Engineer: The target is a DUF2384 domain-containing protein from unclassified Comamonadaceae.

Target sequence: MHTATAPPEDISALGHALRSNANAYHPFAHQPQIGPPDRQFIEMLDAYRESGGLMRLPELASLWHGHGLSGTRRLAHWIQNRKVICFDWGSTLWLPMVQFNRSTMTLLPGFEDILAELVTVFNDSDLAQWFSVPNTWLAGRSPADALASAAPEVLLAARAERHNSAQ

Starting minibinder: SEEESKEIKEEMAELFEQLEELFARIEDSGSFNEELREEMREIFINLFEIYDKVADADEGSDEEDEILIFIEVIAILMLSFRKSSR

Modelled complex:
């Protein structure tokens, strides 16, 4: 098992941002023009629209704090331990809102089991994409659209995906 | 309060120093080993804890915005290190 990985490109630029100007724009900022990567993100936005959309991490943290919970520490643990879908786009971290009960800011029932099946075979971007794409196990619905009403069926779809990836 | 604000600023400064030291070690070693990854995970949790203190003390402040920027940057960095193949 490899325990070491190459550092991200330009770690020095990140260190400079931390030391000199915390309000600077993100060091990984995307160029401000539309292209194939932007087209993929637009498709992702559309795919999640009917299930509550995507939210940026800073906005989610602010919303989370405002709901009277005892802090954002639980959100941090979820991100760290892959208990939530989150992905990077344009030097911004995005989270699908379908995974949360928005009145209590807790995870939907059954969601943790679904994610546990997939995290061994998908990186964060692939995980977000899997939830966004029509799935034959769900009669053509995406897992994102099926999650709130049919979590047991989404779990079966996730198990099927894990089985296919293990072969 | 001024005392609460001072304590929060001291905690922020200490945390940012830990981040700088972490990044320097990553750069010096040319790799991101398990020990460094564990330190980053601890710093990530601490960023959220101090965010809660700042948001409680001074909602909408420049400090609140600054911490949220670092939280997002560190989260993106963490995600870059945990990629798995299909």
């Amino acid at each position: 098992m490899h325990t070491a990985t190459a550092p991200p490109e330009d770690i020095s630029a990140l260190g400079h941002a931390l030391r000199s100007n915390a309000n600077a724009y993100h060091p990984f900022a995307h160029q401000p023009q539309i292209g194939p990567p932007d087209r993929q993100f637009i498709e992702m936005l559309d795919a999640y629209r009917e299930s509550g959309g995507l939210m940026r991490l800073p906005e989610l943290a602010s919303l989370w704090h405002g709901h009277g919970l005892s802090g954002t520490r639980r959100l941090a643990h979820w991100i760290q331990n892959r208990k939530v879908i989150c992905f990077d786009w344009g030097s911004t971290l995005w989270l699908p809102m379908v995974q949360f009960n928005r009145s209590t800011m807790t995870l939907l029932p059954g969601f943790e089991d679904i994610l546990a099946e997939l995290v061994t075979v998908f990186n964060d971007s692939d995980l977000a994409q899997w939830f966004s794409v029509p799935n034959t196990w769900l009669a053509g619905r995406s897992p994102a659209d099926a999650l709130a009403s049919a979590a047991p069926e989404v779990l079966l779809a996730a198990r099927a995906e894990r089985h296919n990836s293990a072969q | 309060s001024e005392e609460e604000s001072k304590e929060i600023k001291e905690e922020m400064a200490e945390l940012f120093e830990q981040l700088e030291e972490l990044f320097a070690r990553i750069e010096d070693s040319g790799s991101f080993n398990e020990e460094l990854r564990e330190e980053m995970r601890e710093i990530f949790i601490n960023l959220f804890e101090i965010y809660d203190k700042v948001a409680d003390a001074d909602e909408g402040s420049d400090e609140e915005d600054e911490i949220l920027i670092f939280i997002e940057v560190i989260a993106i960095l963490m995600l870059s290190f945990r990629k798995s193949s299909r």

Analyst: Nothing here is measured in a lab; every structure and effect is a computational prediction.

Engineer: Binder I45, in helix 2, packs against target R73, A76, H77 and Q80. Does predicted binding rise with I45L?

Analyst: No, it falls sharply. The binder docks differently, and L45 has no lasting contact. Leucine is just as hydrophobic, so isoleucine's shape probably matters.

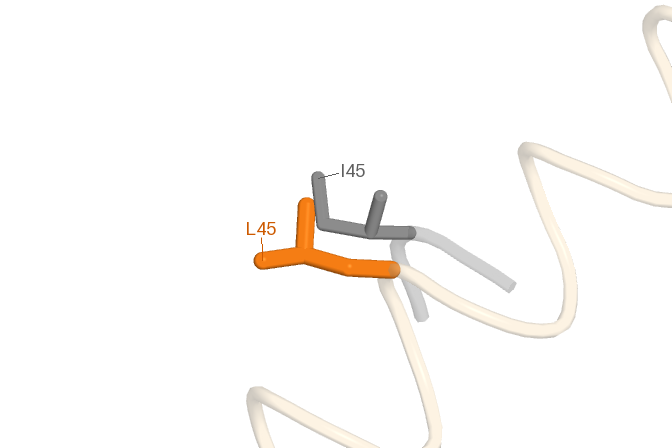
I45L with no target residue close enough to draw; close-ups show old side chains in gray, new ones in orange and target residues in blue. In every panel, a dashed line is a polar contact in that particular model; some don't hold up in repeat predictions, and the text doesn't count them.

Engineer: The binder's terminal R86 touches target F122 and forms a salt bridge with D126. Is the predicted effect of R86Y positive, negative or null?

Analyst: Essentially null. Tyrosine hydrogen-bonds to target R82 and the F122 backbone and rests against N123, perhaps offsetting the lost bridge.

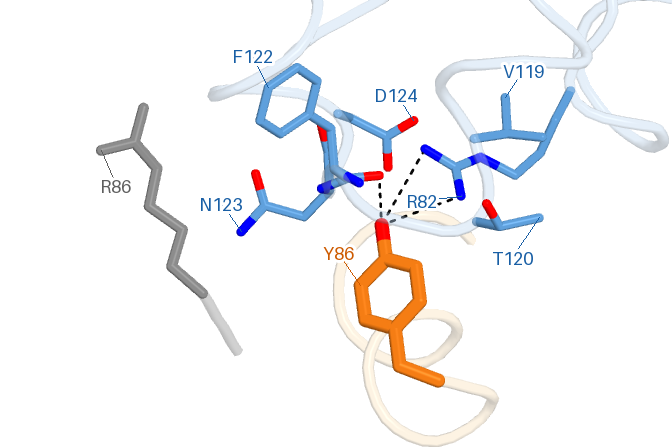
R86Y with target R82, F122 and N123.

Engineer: Back at binder I45, against target R73, A76, H77 and Q80, does modelled binding go down with I45Q?

Analyst: Yes, steeply. The pose changes and Q45 holds no steady contact. A polar amide seems a poor substitute for isoleucine's close packing.

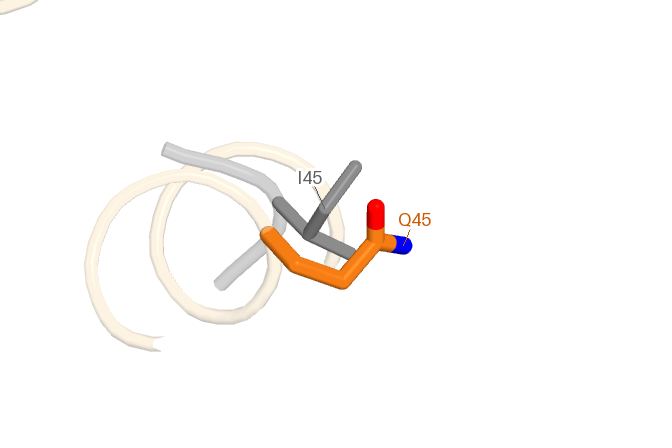
I45Q, with no target residue in drawing range.

Engineer: Binder Y51, in helix 2, lies against target A61, H65 and T72. Any predicted benefit from Y51N?

Analyst: None, it's a major liability, and no reliable pose emerges. Asparagine is probably too small and polar to replace the ring's broad surface.

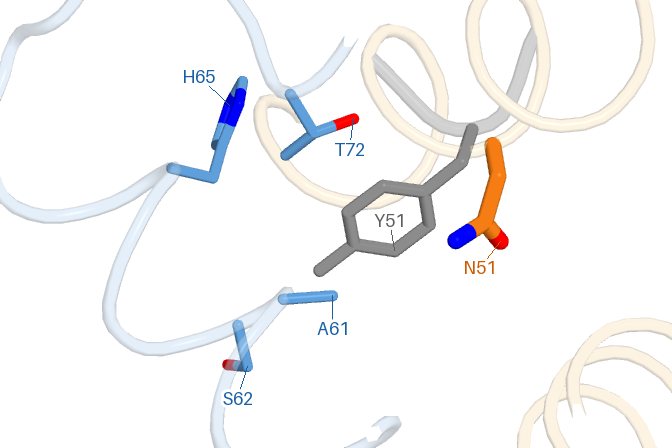
Y51N overlaid on the earlier pose, with target A61, S62, H65 and T72.

Engineer: Binder S84, late in helix 3, grazes target F122 and N123. Classify S84T for predicted affinity: enhancing, neutral or detrimental?

Analyst: Strongly detrimental. The binder sits differently, with T84 only brushing target I11. The hydroxyl survives, so the added methyl may be the trouble.

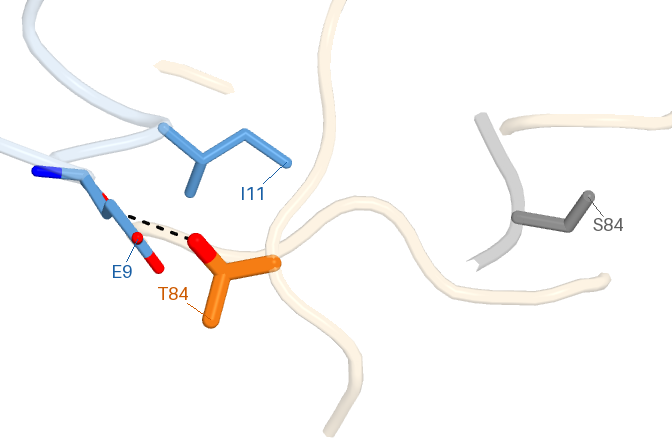
S84T with target E9 and I11.

Engineer: Does computed binding rise if S84I replaces that same serine beside target F122 and N123?

Analyst: No, it drops a long way. In a shifted pose, binder I84 and F81 meet target L14, and binder L77 meets L18. However, binder R41 loses its backbone hydrogen bond to target Q80, and binder F44 leaves target A76 and I79. The gains apparently don't cover those losses.

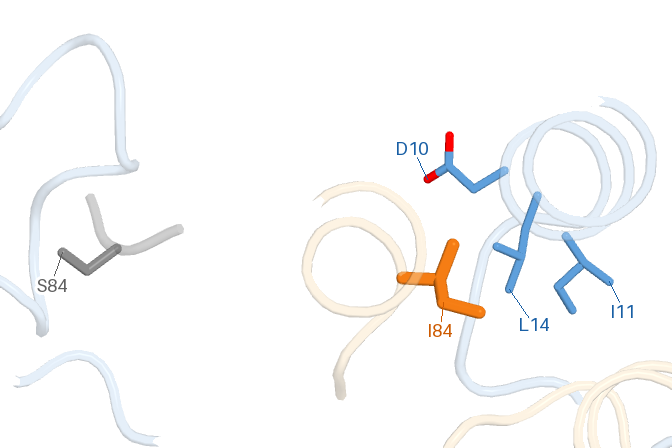
S84I with target D10, I11 and L14.

Engineer: Binder L79, in helix 3, nestles against target C86, F87, L93 and D124. What is the predicted effect of L79Y?

Analyst: Very negative, with no dependable pose. This largely hydrophobic pocket may lack room for a ring and its hydroxyl.

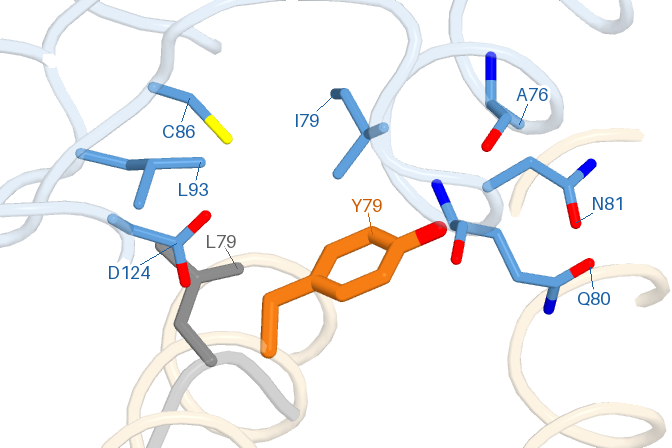
L79Y overlaid on the earlier pose, with target I79, C86, L93 and D124.

Engineer: Binder D62, in helix 3, makes no consistent target contact. Does predicted binding go down with D62T?

Analyst: Yes, severely, and the pose changes. T62 makes no consistent contact either, so contacts don't explain this.

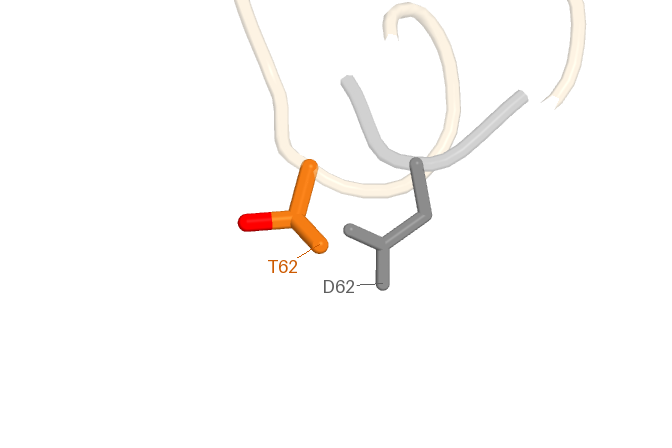
D62T, with no target residue near enough to show.

Engineer: Returning to binder S84 and its light touch on target F122 and N123, any expected benefit from S84V?

Analyst: None, it's a heavy liability. The binder settles differently, with V84 skimming target D10 and I11. Threonine, isoleucine and valine all branch at the beta carbon, which may crowd this spot or strain the helix end.

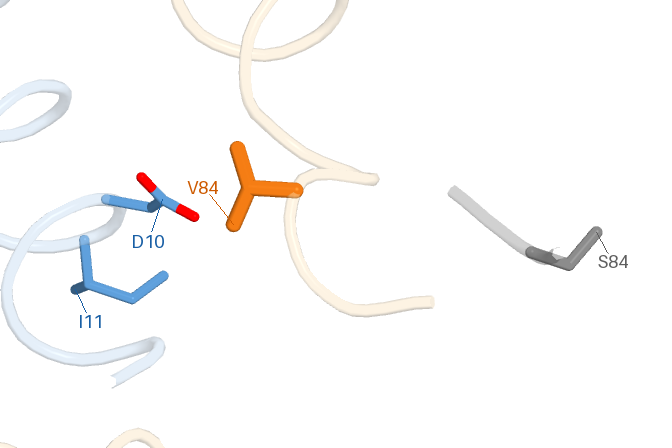
S84V with target D10 and I11.

Engineer: How does I45V classify in the predictions, shortening the binder side chain that meets target R73, A76, H77 and Q80?

Analyst: Strongly detrimental. V45 has no stable contact in the altered pose. Together with leucine and glutamine, this suggests the site needs isoleucine's combination of length, branching and hydrophobicity.

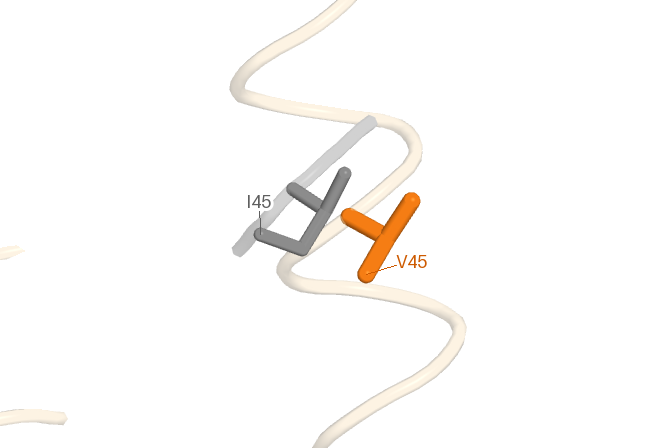
I45V, with no target residue within drawing distance.

Engineer: Binder N33, in a loop, just brushes target T3 and A4. Does modelled binding rise with N33D?

Analyst: No, it plunges, leaving no trustworthy pose. Such faint contacts don't account for that, though the added charge could disturb the loop.

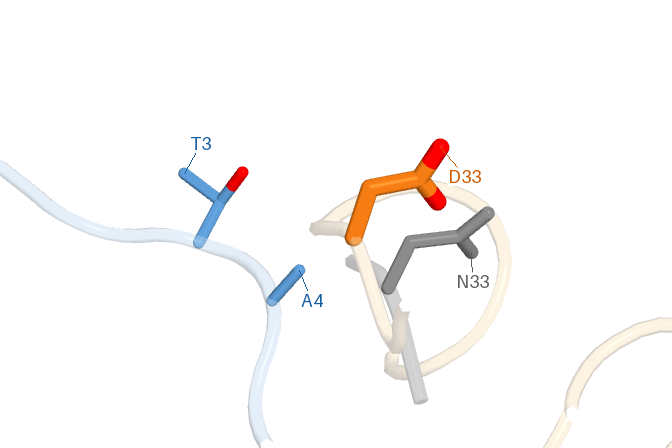
N33D overlaid on the earlier pose, with target T3 and A4.

Engineer: Binder I76, in helix 3, contacts target D88, S91, T92 and L93. Is I76R positive, negative or null for predicted affinity?

Analyst: Positive, and this variant becomes the reference. Arginine keeps that packing and adds salt bridges to target D10 and D88, although binder E72 loses its bridge to target R56. A long side chain with a polar tip plausibly suits this partly polar patch.

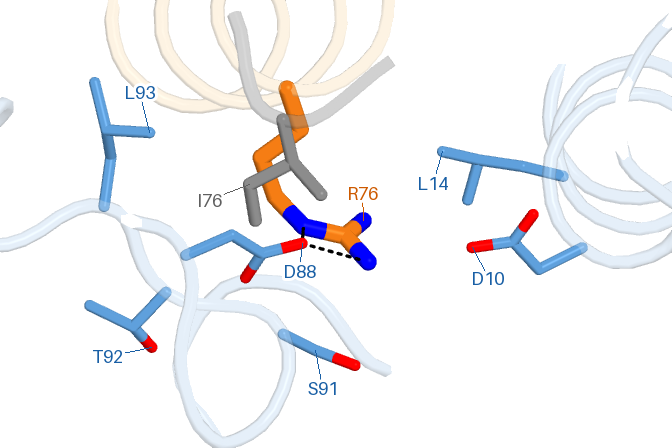
I76R with target D10, D88, S91, T92 and L93.

Engineer: On that reference, binder A55 in helix 2 touches target H65. Does predicted binding go down with A55Y?

Analyst: Yes, it does. Tyrosine still meets H65, but the pose shifts. Contacts around target Q80 rearrange, and binder I45 loses target A76 and H77. The bulk probably nudges helix 2 out of place.

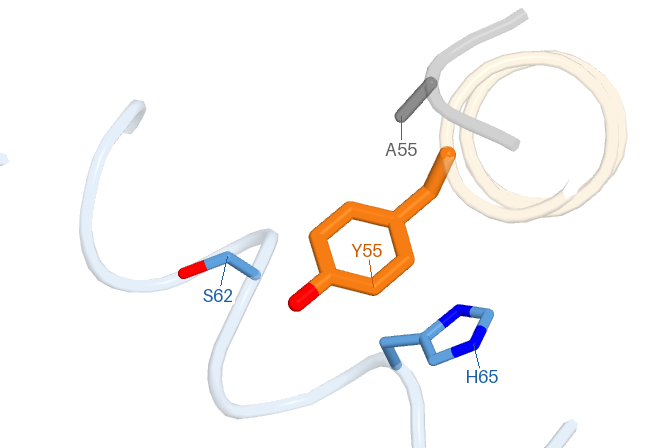
A55Y with target S62 and H65.

Engineer: Binder R76 pairs with target D10 and D88 and lies along S91, T92 and L93. Any computed benefit from R76E?

Analyst: No real benefit or harm, so arginine stays. Glutamate sits near the like-charged D88, but hydrogen-bonds to target H26 and S91, and binder E72 regains target R56. These may compensate, so positive charge doesn't appear essential.

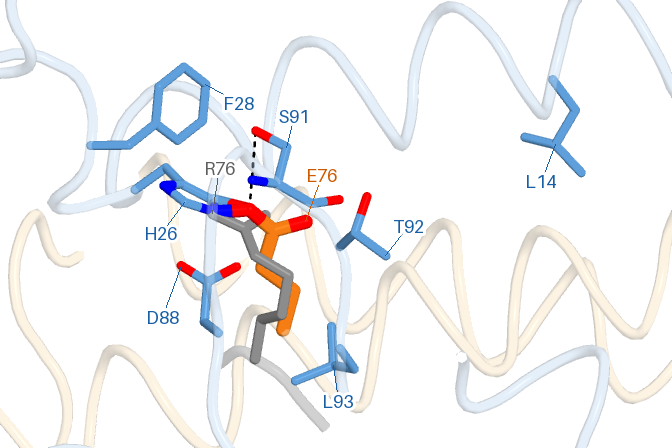
R76E with target H26, D88, S91 and L93.

Engineer: Binder I26, in helix 1, rests on target P7. Is I26V predicted to be enhancing, neutral or detrimental?

Analyst: About neutral, and it isn't kept. Valine loses that contact, which presumably contributes little.

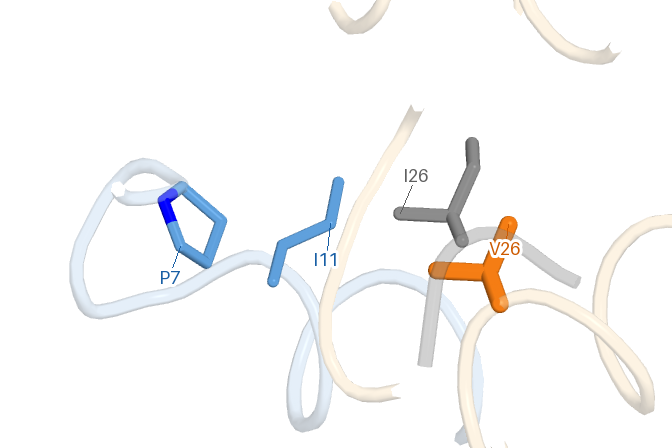
I26V with target P7 and I11.

Engineer: Binder E72, in helix 3, touches target P58 and T92 and hydrogen-bonds to the L93 backbone. Does predicted binding rise with E72N?

Analyst: Yes, it rises, making this variant the reference. Asparagine keeps P58 and hydrogen-bonds to the backbones of both S91 and L93. A short neutral amide may fit there better, and glutamate's bridge to target R56 is already absent with binder R76.

The pose also shifts: binder F16 reaches target G15, binder Y51 reaches S62, and binder E66 pairs with R19, while binder I45 loses H77. The gain may therefore extend beyond the mutation's own contacts.

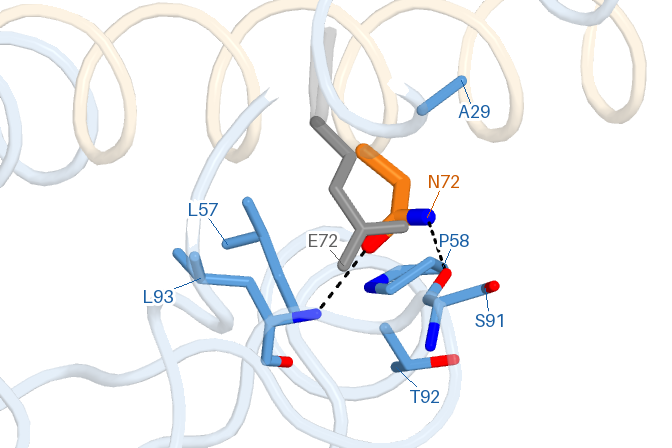
E72N with target P58, S91, T92 and L93.

Engineer: Which design comes out best overall?

Analyst: The one carrying I76R and E72N, which has a confident modelled interface and better predicted binding than the start.

Final sequence: SEEESKEIKEEMAELFEQLEELFARIEDSGSFNEELREEMREIFINLFEIYDKVADADEGSDEEDEILIFINVIARLMLSFRKSSR

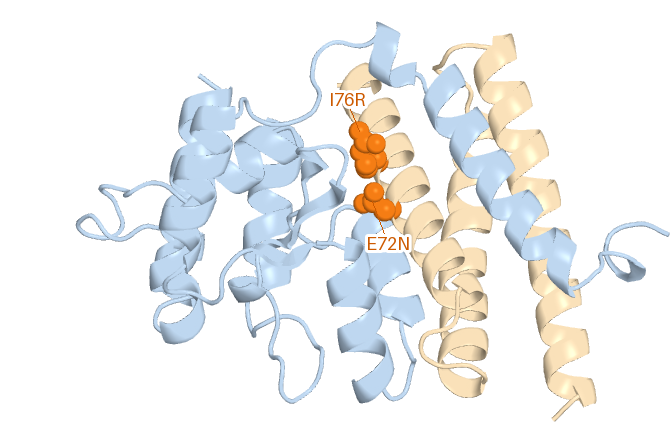
The final complex, with the target pale blue, the binder pale orange and the changed side chains as orange spheres.

Engineer: What does this target want from a binder?

Analyst: The predictions favor closely fitted packing: isoleucine at binder 45 against target R73, A76 and Q80, tyrosine at 51 against H65 and T72, and leucine at 79 against C86, F87 and L93. Binder F44, F48 and D52 also grip the target helix running from T72 to Q80, though no mutation tests them.

Beside target D88 to L93, the predictions favor asparagine at binder 72 for backbone hydrogen bonds and a long polar side chain at 76, where arginine and glutamate fare similarly. Binder positions 26 and 86 tolerate the changes tried.

They disfavor even conservative swaps at binder 45, a small polar residue at 51, bulky rings at 55 and 79, and beta-branching at 84. They also favor retaining binder N33 and D62, so having little contact with the target doesn't make a position safe to change.